# A nanobody against a putative quinol monooxygenase

The target was a putative quinol monooxygenase from Robiginitalea, possibly a single domain of it.

Target sequence: MKQLDATARFRIKPGQMEPFKKIAAQMIAAVQEKELGAGCLRYDWFYNEELSECLVREIYRDSAAVLQHMENVGPMLGQLLTISELSLQACGTPSEELKKASEGMAITYYHFEAGA

The binder was a 117-residue nanobody, numbered here sequentially along its chain rather than by an antibody scheme.

Starting sequence: EVQLVESGGGLVQPGGSLRLSCAASGGTFSSFFMGWFRQAPGKEREFVAAIFLPPRPTAYADSVKGRFTISADNSKNTAYLQMNSLKPEDTAVYYCAKYSSGSKFDWGQGTLVTVSS

Structure prediction before any mutation:
């Protein structure tokens, strides 16, 4: 399955919720400008302030779209990663190029088996 | 885990150039993110530049685009930051950082860059 459906989970460091949301807004704007409606099919940010966590629900039409996303938001993602811990679960089959680009990330890939 | 050692900082006049190095040891160099951050006195740490291995997309903060270039030599486990056309506002401690599996950054000790006439 070429499409990649991912959930990113950020565990935000103490006192960093407001800085995190500020950077997140910049990332959302960058995706709205360059990716939404093209390679990016969903980019929704969900917060649980009690747990200091954020989930991002992301859908990309293929691995090339994910690579473009990484380039578009890289600087802002780098800043987020200094104030939070990130893990991802991704459904779909990544290209070899995407697998190499995501080495070192806490990412787990799940292949499609069946659906309704 | 991974150890990062920065070098190449120093005092330079406005308009000058410096090349920073970040040598990684104790782990694999392949990483989602390897980059440079800086912190000026009294300011928060800010992103400067990043490189992703492979593919090799690069990203830069707007304030340094066109002046700074990040690169990597995988055979030496080293990343570089070439800083040209330096300005007084580039004065900061520059930190190398690598994002590792387990959702953590590894940080170097920092190298001071001072741009002053």
């Amino acid at each position: 399955m070429k499409q990649l459906d991912a959930t990113a989970r950020f565990r935000i460091k103490p006192g960093q919720m407001e800085p995190f949301k500020k950077i997140a807004a910049q990332m959302i704007a960058a995706v709205q400008e360059k990716e939404l409606g093209a390679g990016c099919l969903r980019y929704d940010w969900f917060y649980n302030e009690e747990l200091s966590e954020c989930l991002v629900r992301e859908i990309y039409r293929d691995s090339a779209a994910v690579l473009q996303h990484m380039e578009n938001v890289g600087p802002m993602l780098g800043q987020l990663l200094t104030i939070s811990e990130l893990s991802l679960q991704a459904c779909g089959t990544p290209s070899e190029e995407l697998k190499k680009a995501s080495e070192g990330m806490a990412i787990t890939y799940y292949h499609f088996e069946a659906g309704a | 885990e991974v150890q990062l050692v920065e070098s190449g900082g120093g005092l330079v006049q406005p308009g000058g150039s410096l090349r920073l190095s970040c040598a990684a040891s104790g782990g694999t160099f392949s990483s989602f993110f390897m980059g440079w951050f800086r912190q000026a006195p009294g300011k928060e740490r800010e992103f400067v530049a990043a490189i992703f291995l492979p593919p090799r997309p690069t990203a830069y903060a707007d304030s340094v685009k066109g002046r700074f270039t990040i690169s990597a030599d995988n055979s030496k486990n080293t990343a570089y930051l070439q800083m040209n056309s330096l300005k007084p506002e580039d004065t900061a401690v520059y930190y190398c950082a690598k994002y590792s599996s387990g959702s953590k950054f590894d940080w170097g000790q920092g190298t001071l860059v001072t741009v002053s006439s």

The site comprised a helical face from Leu67 to Thr82, a strand from Ser84 to Leu86, and a helix from Glu97 to Ser102 running into a loop that reached Ala106. Every structure and outcome described here was computed, and none was measured. Each step edited the parent sequence, meaning the best nanobody so far, and was compared with it.

## The CDR loops along the target's helices

Step 1 made Pro54→Asn/Lys104→Glu. In CDR2, Pro54 had rested against target Lys100 and shared a backbone hydrogen bond with Ala101, while Lys104 in CDR3 had no stable partner. Predicted affinity was lower. The variant could not be placed reliably, so the loss could not be traced to either edit.

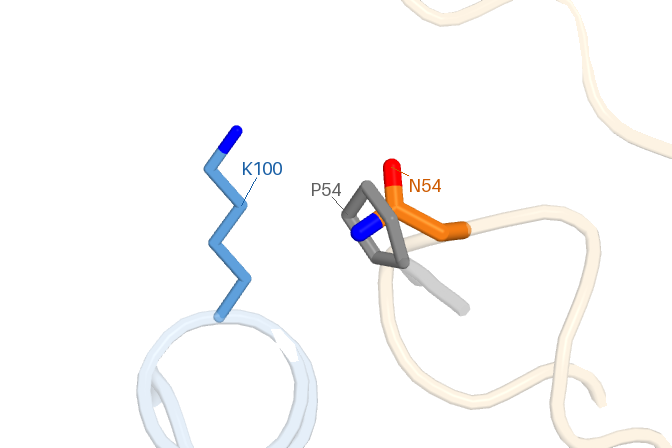
Pro54→Asn beside target Lys100, with the old side chain gray, the new one orange and target residues blue. The close-ups each come from a single predicted structure, whose polar contacts are dashed; only those that persist from model to model count as bonds in the text.

Step 2 tried Ser31→Thr/Pro54→Val. Ser31 in CDR1 had grazed target Glu103, and Pro54 had its contacts with Lys100 and Ala101. The pair was computed to be unfavorable, and the binding geometry was uncertain. Both new residues branch close to the backbone, which may have disturbed the loops, but neither was tested alone.

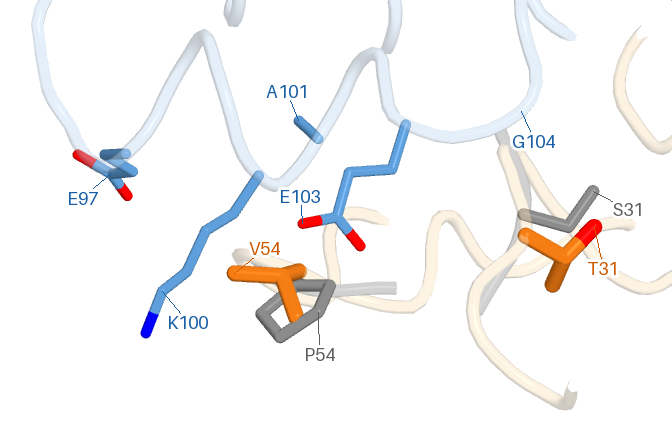
Pro54→Val and Ser31→Thr with target Glu97, Lys100, Ala101, Glu103 and Gly104.

Step 3, Ser100→Met, changed a CDR3 residue that had lightly touched target Gly104. It gave lower predicted affinity and no dependable model of the complex. A long side chain may not have fitted so near the target's loop.

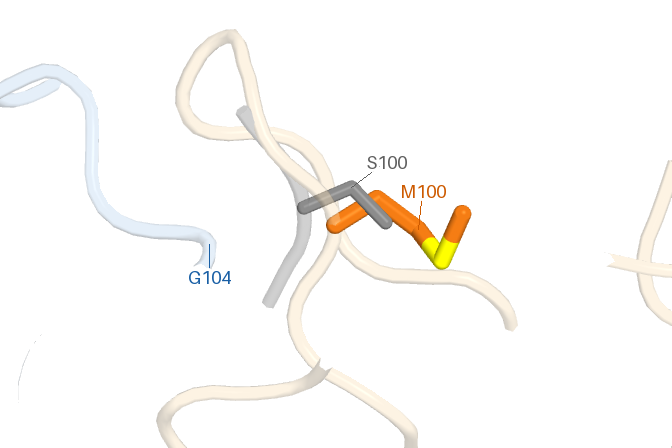
Ser100→Met near target Gly104.

In step 4, Pro57→Asp replaced a CDR2 ring that had lain against target Glu71. The edit was computed to be unfavorable. No trustworthy pose emerged, although a carboxylate next to that glutamate would be expected to repel it.

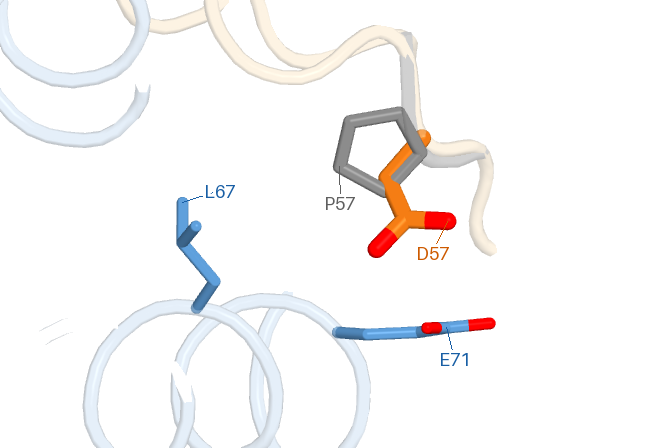
Pro57→Asp laid onto the parent's pose, with target Leu67 and Glu71.

Step 5 combined Leu53→Gly/Pro54→Asn in CDR2. Leu53 had only brushed target Lys100 and Ala101, the residues that Pro54 engaged. Predicted affinity was much higher, and this became the parent sequence.

Neither new residue held a steady contact, but their neighbors gained some: Phe52 reached target Met70, Pro57 reached Leu67, and Arg56 formed a salt bridge with Glu71. Elsewhere, binder Phe47 left target Gln79, and binder Ser103 lost its hydrogen bond to the Leu86 backbone. Glycine and asparagine both allow unusual backbone angles, so the loop probably settled better against the helix. Asn54 had also appeared in step 1, so its value may have depended on Gly53, though neither edit was isolated.

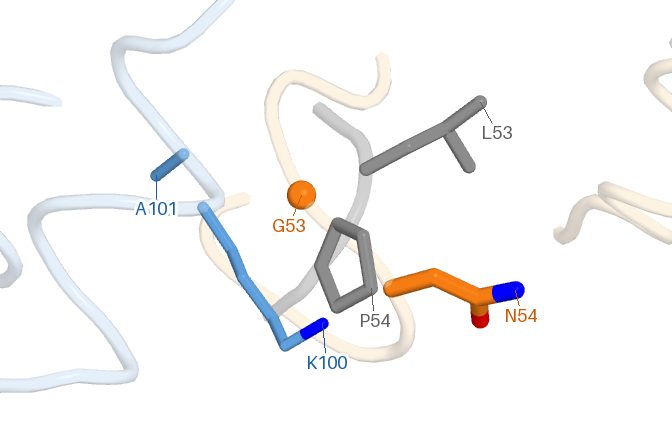
Pro54→Asn and Leu53→Gly with target Lys100 and Ala101.

Step 6 introduced Ser30→Gly/Thr58→Pro. Ser30 in CDR1 had skimmed target Glu103 and Gly104, and the backbone of Thr58 in CDR2 had hydrogen-bonded to Glu71. Together they were computed to be strongly unfavorable. Both positions lost contact and the nanobody shifted. Despite a few new contacts, it gave up the packing of Phe52 on target Met70, Pro57 on Leu67 and Phe32 on Gly104. Proline lacks an amide hydrogen and restricts the backbone, which could have unsettled CDR2, but Gly30 may also have contributed.

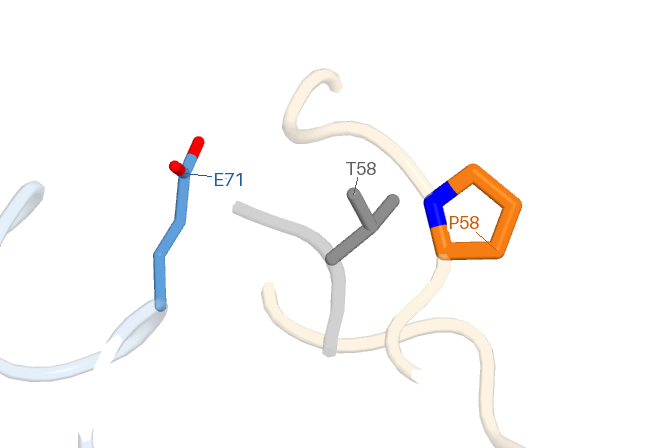
Thr58→Pro beside target Glu71.

Step 7 was Pro55→Thr, at a CDR2 position with no consistent target contact in this parent. Predicted affinity was higher, and the edit was carried forward. Thr55 packed against target Lys100 and Phe52 gained Leu77, while Phe32 added contact with target Ser102 and a backbone hydrogen bond to Glu103. Pro57 left target Ala101, Thr58 released Glu71, and Arg56 now paired with Glu97 instead of Glu71. Removing the ring probably let the loop adjust and seat both phenylalanines more fully.

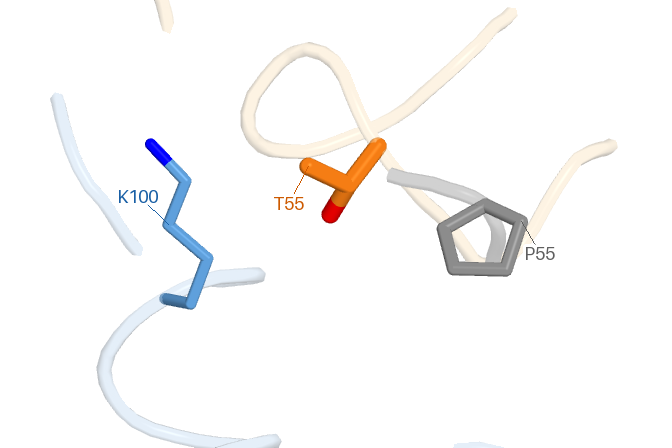
Pro55→Thr beside target Lys100.

## CDR2, CDR3 and the nonpolar patch

Step 8 paired Pro57→Leu/Gly102→Ser. Pro57 had covered target Leu67, Met70 and Glu71, whereas Gly102 in CDR3 had no regular contact. Predicted affinity was far lower. Leu57 no longer reached Leu67, and the new serine found no partner. Asn54 and Thr55 gained contacts with target Lys100 and Ala101, but Phe33 lost Leu81, Phe52 lost Leu77, and the Arg56 bridge to Glu97 broke. This suggested altered loop shapes, without showing which edit was responsible.

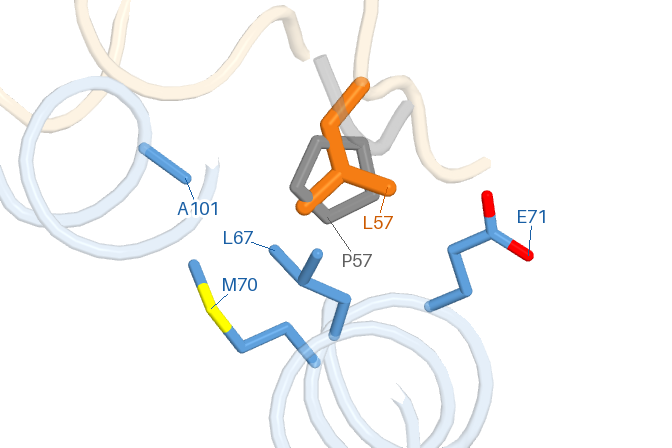
Pro57→Leu with target Leu67, Met70, Glu71 and Ala101.

Step 9, Met34→Thr, altered a CDR1 residue with no steady hold on the target. It was computed to be unfavorable. Thr34 made no contact either, so the interface offered no explanation. This position usually faces the nanobody core, where a smaller, polar residue might support the loop less well.

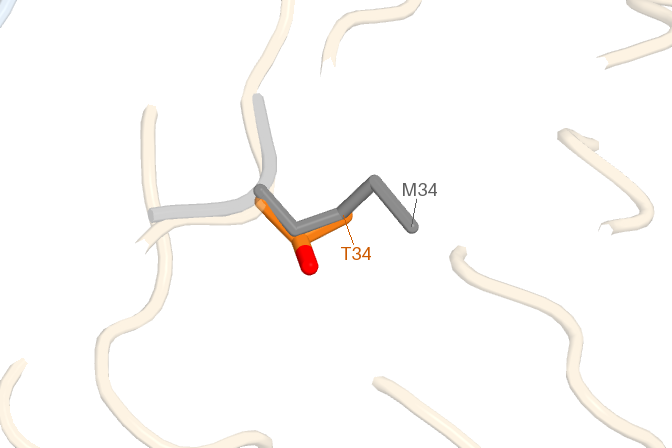
Met34→Thr, with no target residue close enough to be drawn.

In step 10, Phe105→Leu changed a CDR3 side chain lying on target Leu81 and Thr82. The result was much lower predicted affinity. Leucine still touched both, and Ser30 gained packing on target Glu103. However, Phe32 lost Leu81, and binder Ser101 lost its hydrogen bonds to the backbones of Leu86 and Ala106. The larger, flat ring probably braced the surrounding loops as well as covering the target.

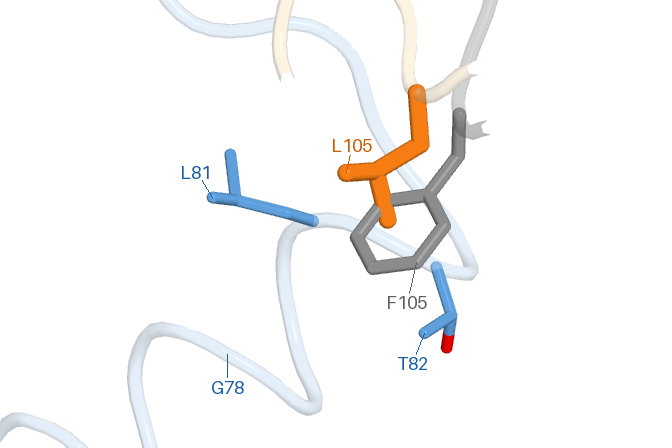
Phe105→Leu with target Gly78, Leu81 and Thr82.

Step 11 applied Pro57→Leu alone, at the proline contacting target Leu67, Met70 and Glu71. This was computed to be highly unfavorable. Leucine kept only Met70. Thr55 gained target Ala101, but the Phe33, Phe52 and Arg56 contacts lost in step 8 disappeared again. The edit was therefore sufficient for a large predicted loss. Since aspartate had also fared poorly here, proline's compact shape and rigid backbone seemed to matter more than nonpolar character alone.

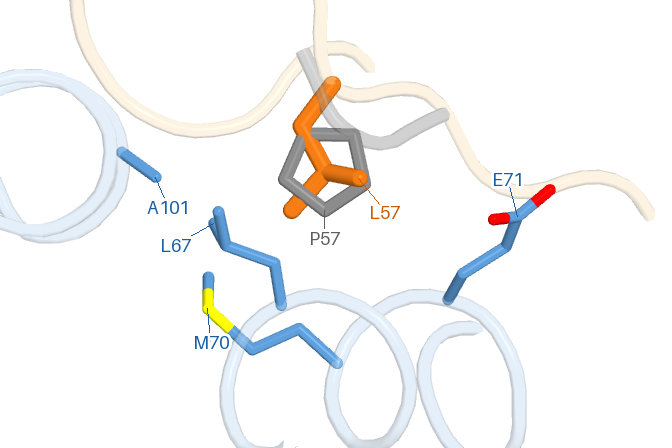
Pro57→Leu as a single edit, with target Leu67, Met70, Glu71 and Ala101.

Step 12 reversed a CDR3 charge with Lys104→Glu, where the lysine had no lasting target contact. Predicted affinity was essentially unchanged, and the parent was retained. Glu104 also found no partner, which probably explained the tolerance. Binder Ala59 gained target Glu71, while binder Lys65 came near the like-charged target Lys34. This cast suspicion on Asn54 in step 1, although the parent had since changed.

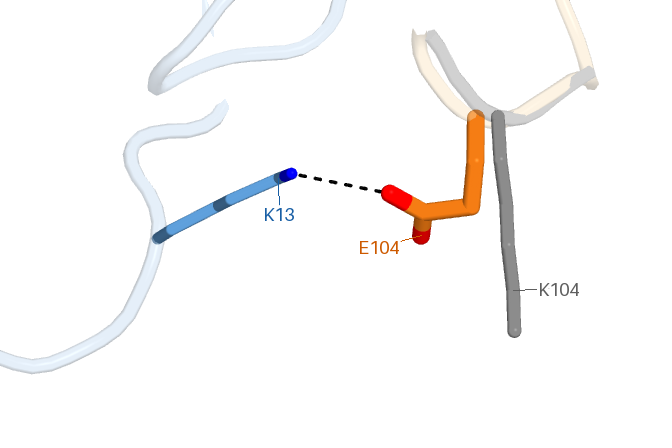
Lys104→Glu with target Lys13.

Step 13 took Gly102→Ser by itself, at the CDR3 glycine that lacked a steady contact. Predicted affinity was lower. The serine added no interaction, while binder Ser100 lost target Gly104, Ser101 lost its bond to the Leu86 backbone, and Phe52 lost Leu77. Glycine may have permitted a turn that positioned the two preceding serines.

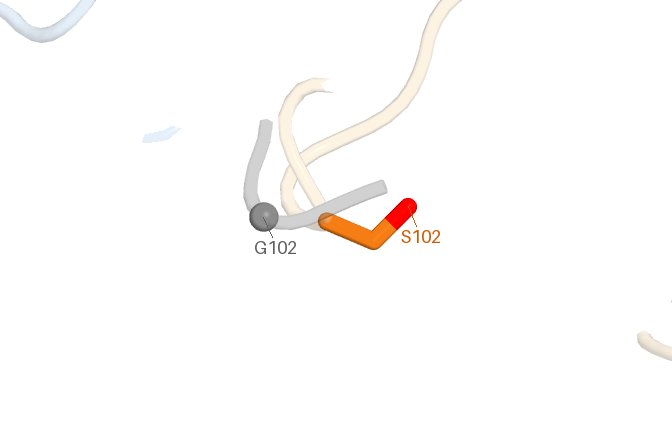
Gly102→Ser, with no target residue near enough to be shown.

## The loops around the target's Glu97–Ala106 segment

Step 14 made Phe32→Met/Thr55→Arg. Phe32 in CDR1 had packed among target Met70, Leu77, Leu81, Ser102, Gly104 and Met105, with a backbone hydrogen bond to Glu103, and Thr55 had touched Lys100. The combination was computed to be strongly unfavorable, and no convincing pose was found. Losing a well-surrounded ring and placing a positive charge near a lysine were both plausible causes, and they could not be separated.

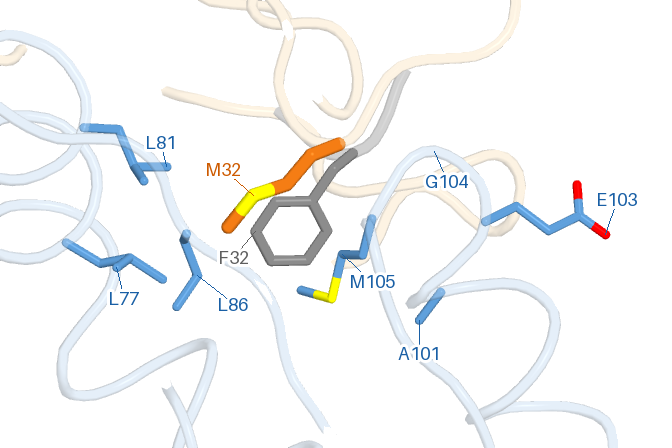
Phe32→Met with target Leu77, Leu81, Leu86, Ala101, Glu103, Gly104 and Met105.

Step 15 joined Phe29→Leu/Pro57→Leu. Phe29 in CDR1 had no stable target contact, and Pro57 had lain across Leu67, Met70 and Glu71. The variant had lower predicted affinity. Leu29 stayed off the target, and Leu57 again held only Met70. Asn54 and Thr55 picked up contacts with target Lys100, Ala101 and Glu103, but Phe52 lost Leu77 and Arg56 lost Glu97. The decline was milder than with Leu57 alone, for reasons the contacts did not settle.

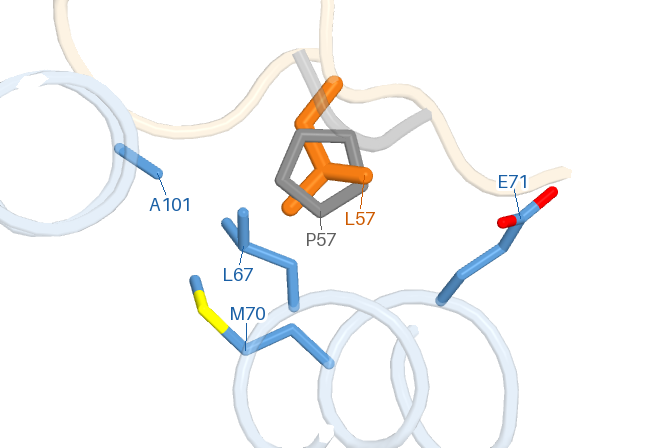
Pro57→Leu in the double variant, with target Leu67, Met70, Glu71 and Ala101.

In step 16, Arg56→Asp replaced the CDR2 residue salt-bridged to target Glu97. Predicted affinity was sharply lower. Asp56 merely grazed target Ala101, while Phe33 lost Leu81 and Phe52 lost Leu77. A short acidic side chain could not pair with the glutamate, and losing that anchor probably loosened the aromatic packing.

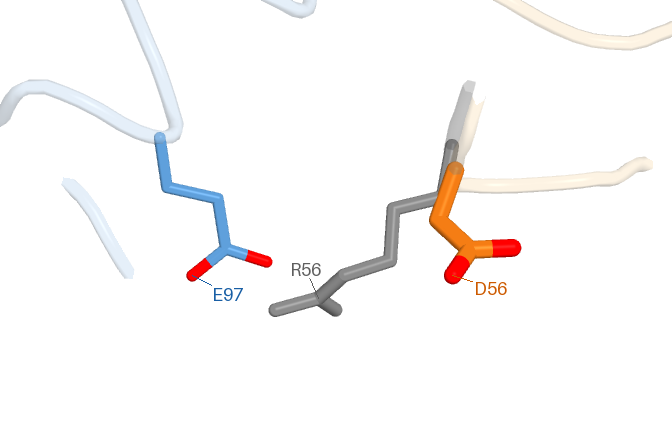
Arg56→Asp with target Glu97.

Step 17 tested Ala59→Arg/Ser103→His. Ala59 in CDR2 had sat against target Gly74 and Pro75, and Ser103 in CDR3 had just reached Glu85. The edits were computed to be very unfavorable, leaving the pose unresolved. Arginine may have been too bulky for so close an approach to the helix, but a contribution from histidine could not be excluded.

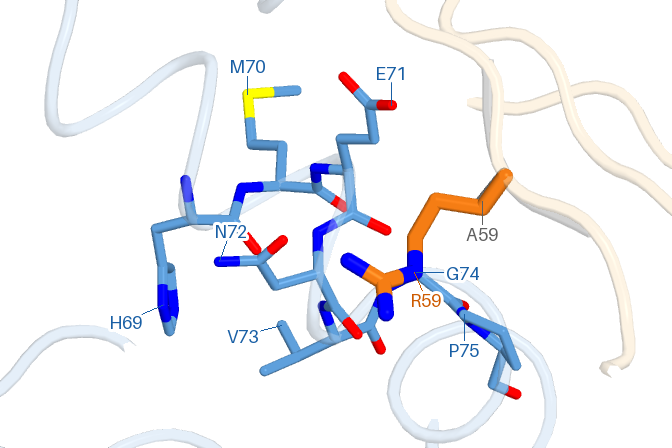
Ala59→Arg laid onto the parent's pose, with target residues His69 to Pro75.

## The whole interface

The best design came from step 7 and carried Leu53→Gly/Pro54→Asn/Pro55→Thr. Its predicted affinity was much higher than that of the starting nanobody, and its interface was modelled with confidence.

Final sequence: EVQLVESGGGLVQPGGSLRLSCAASGGTFSSFFMGWFRQAPGKEREFVAAIFGNTRPTAYADSVKGRFTISADNSKNTAYLQMNSLKPEDTAVYYCAKYSSGSKFDWGQGTLVTVSS

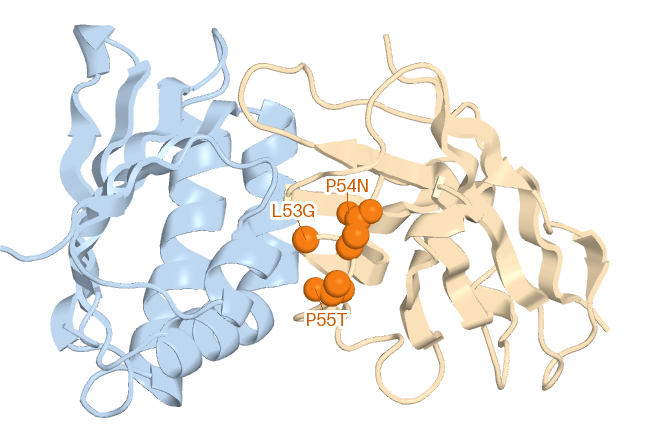
The final complex, with the target pale blue, the nanobody pale orange and the side chains that differ from the start as orange spheres.

The predictions favored aromatic side chains over the target's nonpolar patch of Met70, Leu77, Leu81 and Met105. Binder Phe32, Phe33, Phe52, Tyr99 and Phe105 covered it, while framework Phe37 and Trp107 met target Thr82 and Phe47 met Pro75. Of these, only Phe105 was edited alone, and leucine was a poor substitute.

In CDR2, the predictions favored Gly53–Asn54–Thr55, with the Gly53 backbone bonded to target Ala101 and Thr55 against Lys100. They also favored a long, positive side chain at 56 for target Glu97 and proline at 57 against Leu67, Met70 and Glu71. Binder position 59 probably needed to stay small over target Gly74 and Pro75.

In CDR3, they favored small residues at 100 to 102, with Ser101 hydrogen-bonding to the target backbone at Leu86, Gly104 and Ala106. Binder position 104 accepted either charge. They argued against acidic residues at binder positions 56 and 57, leucine at 57 or 105, and methionine at 100, and against disturbing Met34 or Gly102, which appeared to support the interface without steadily touching the target.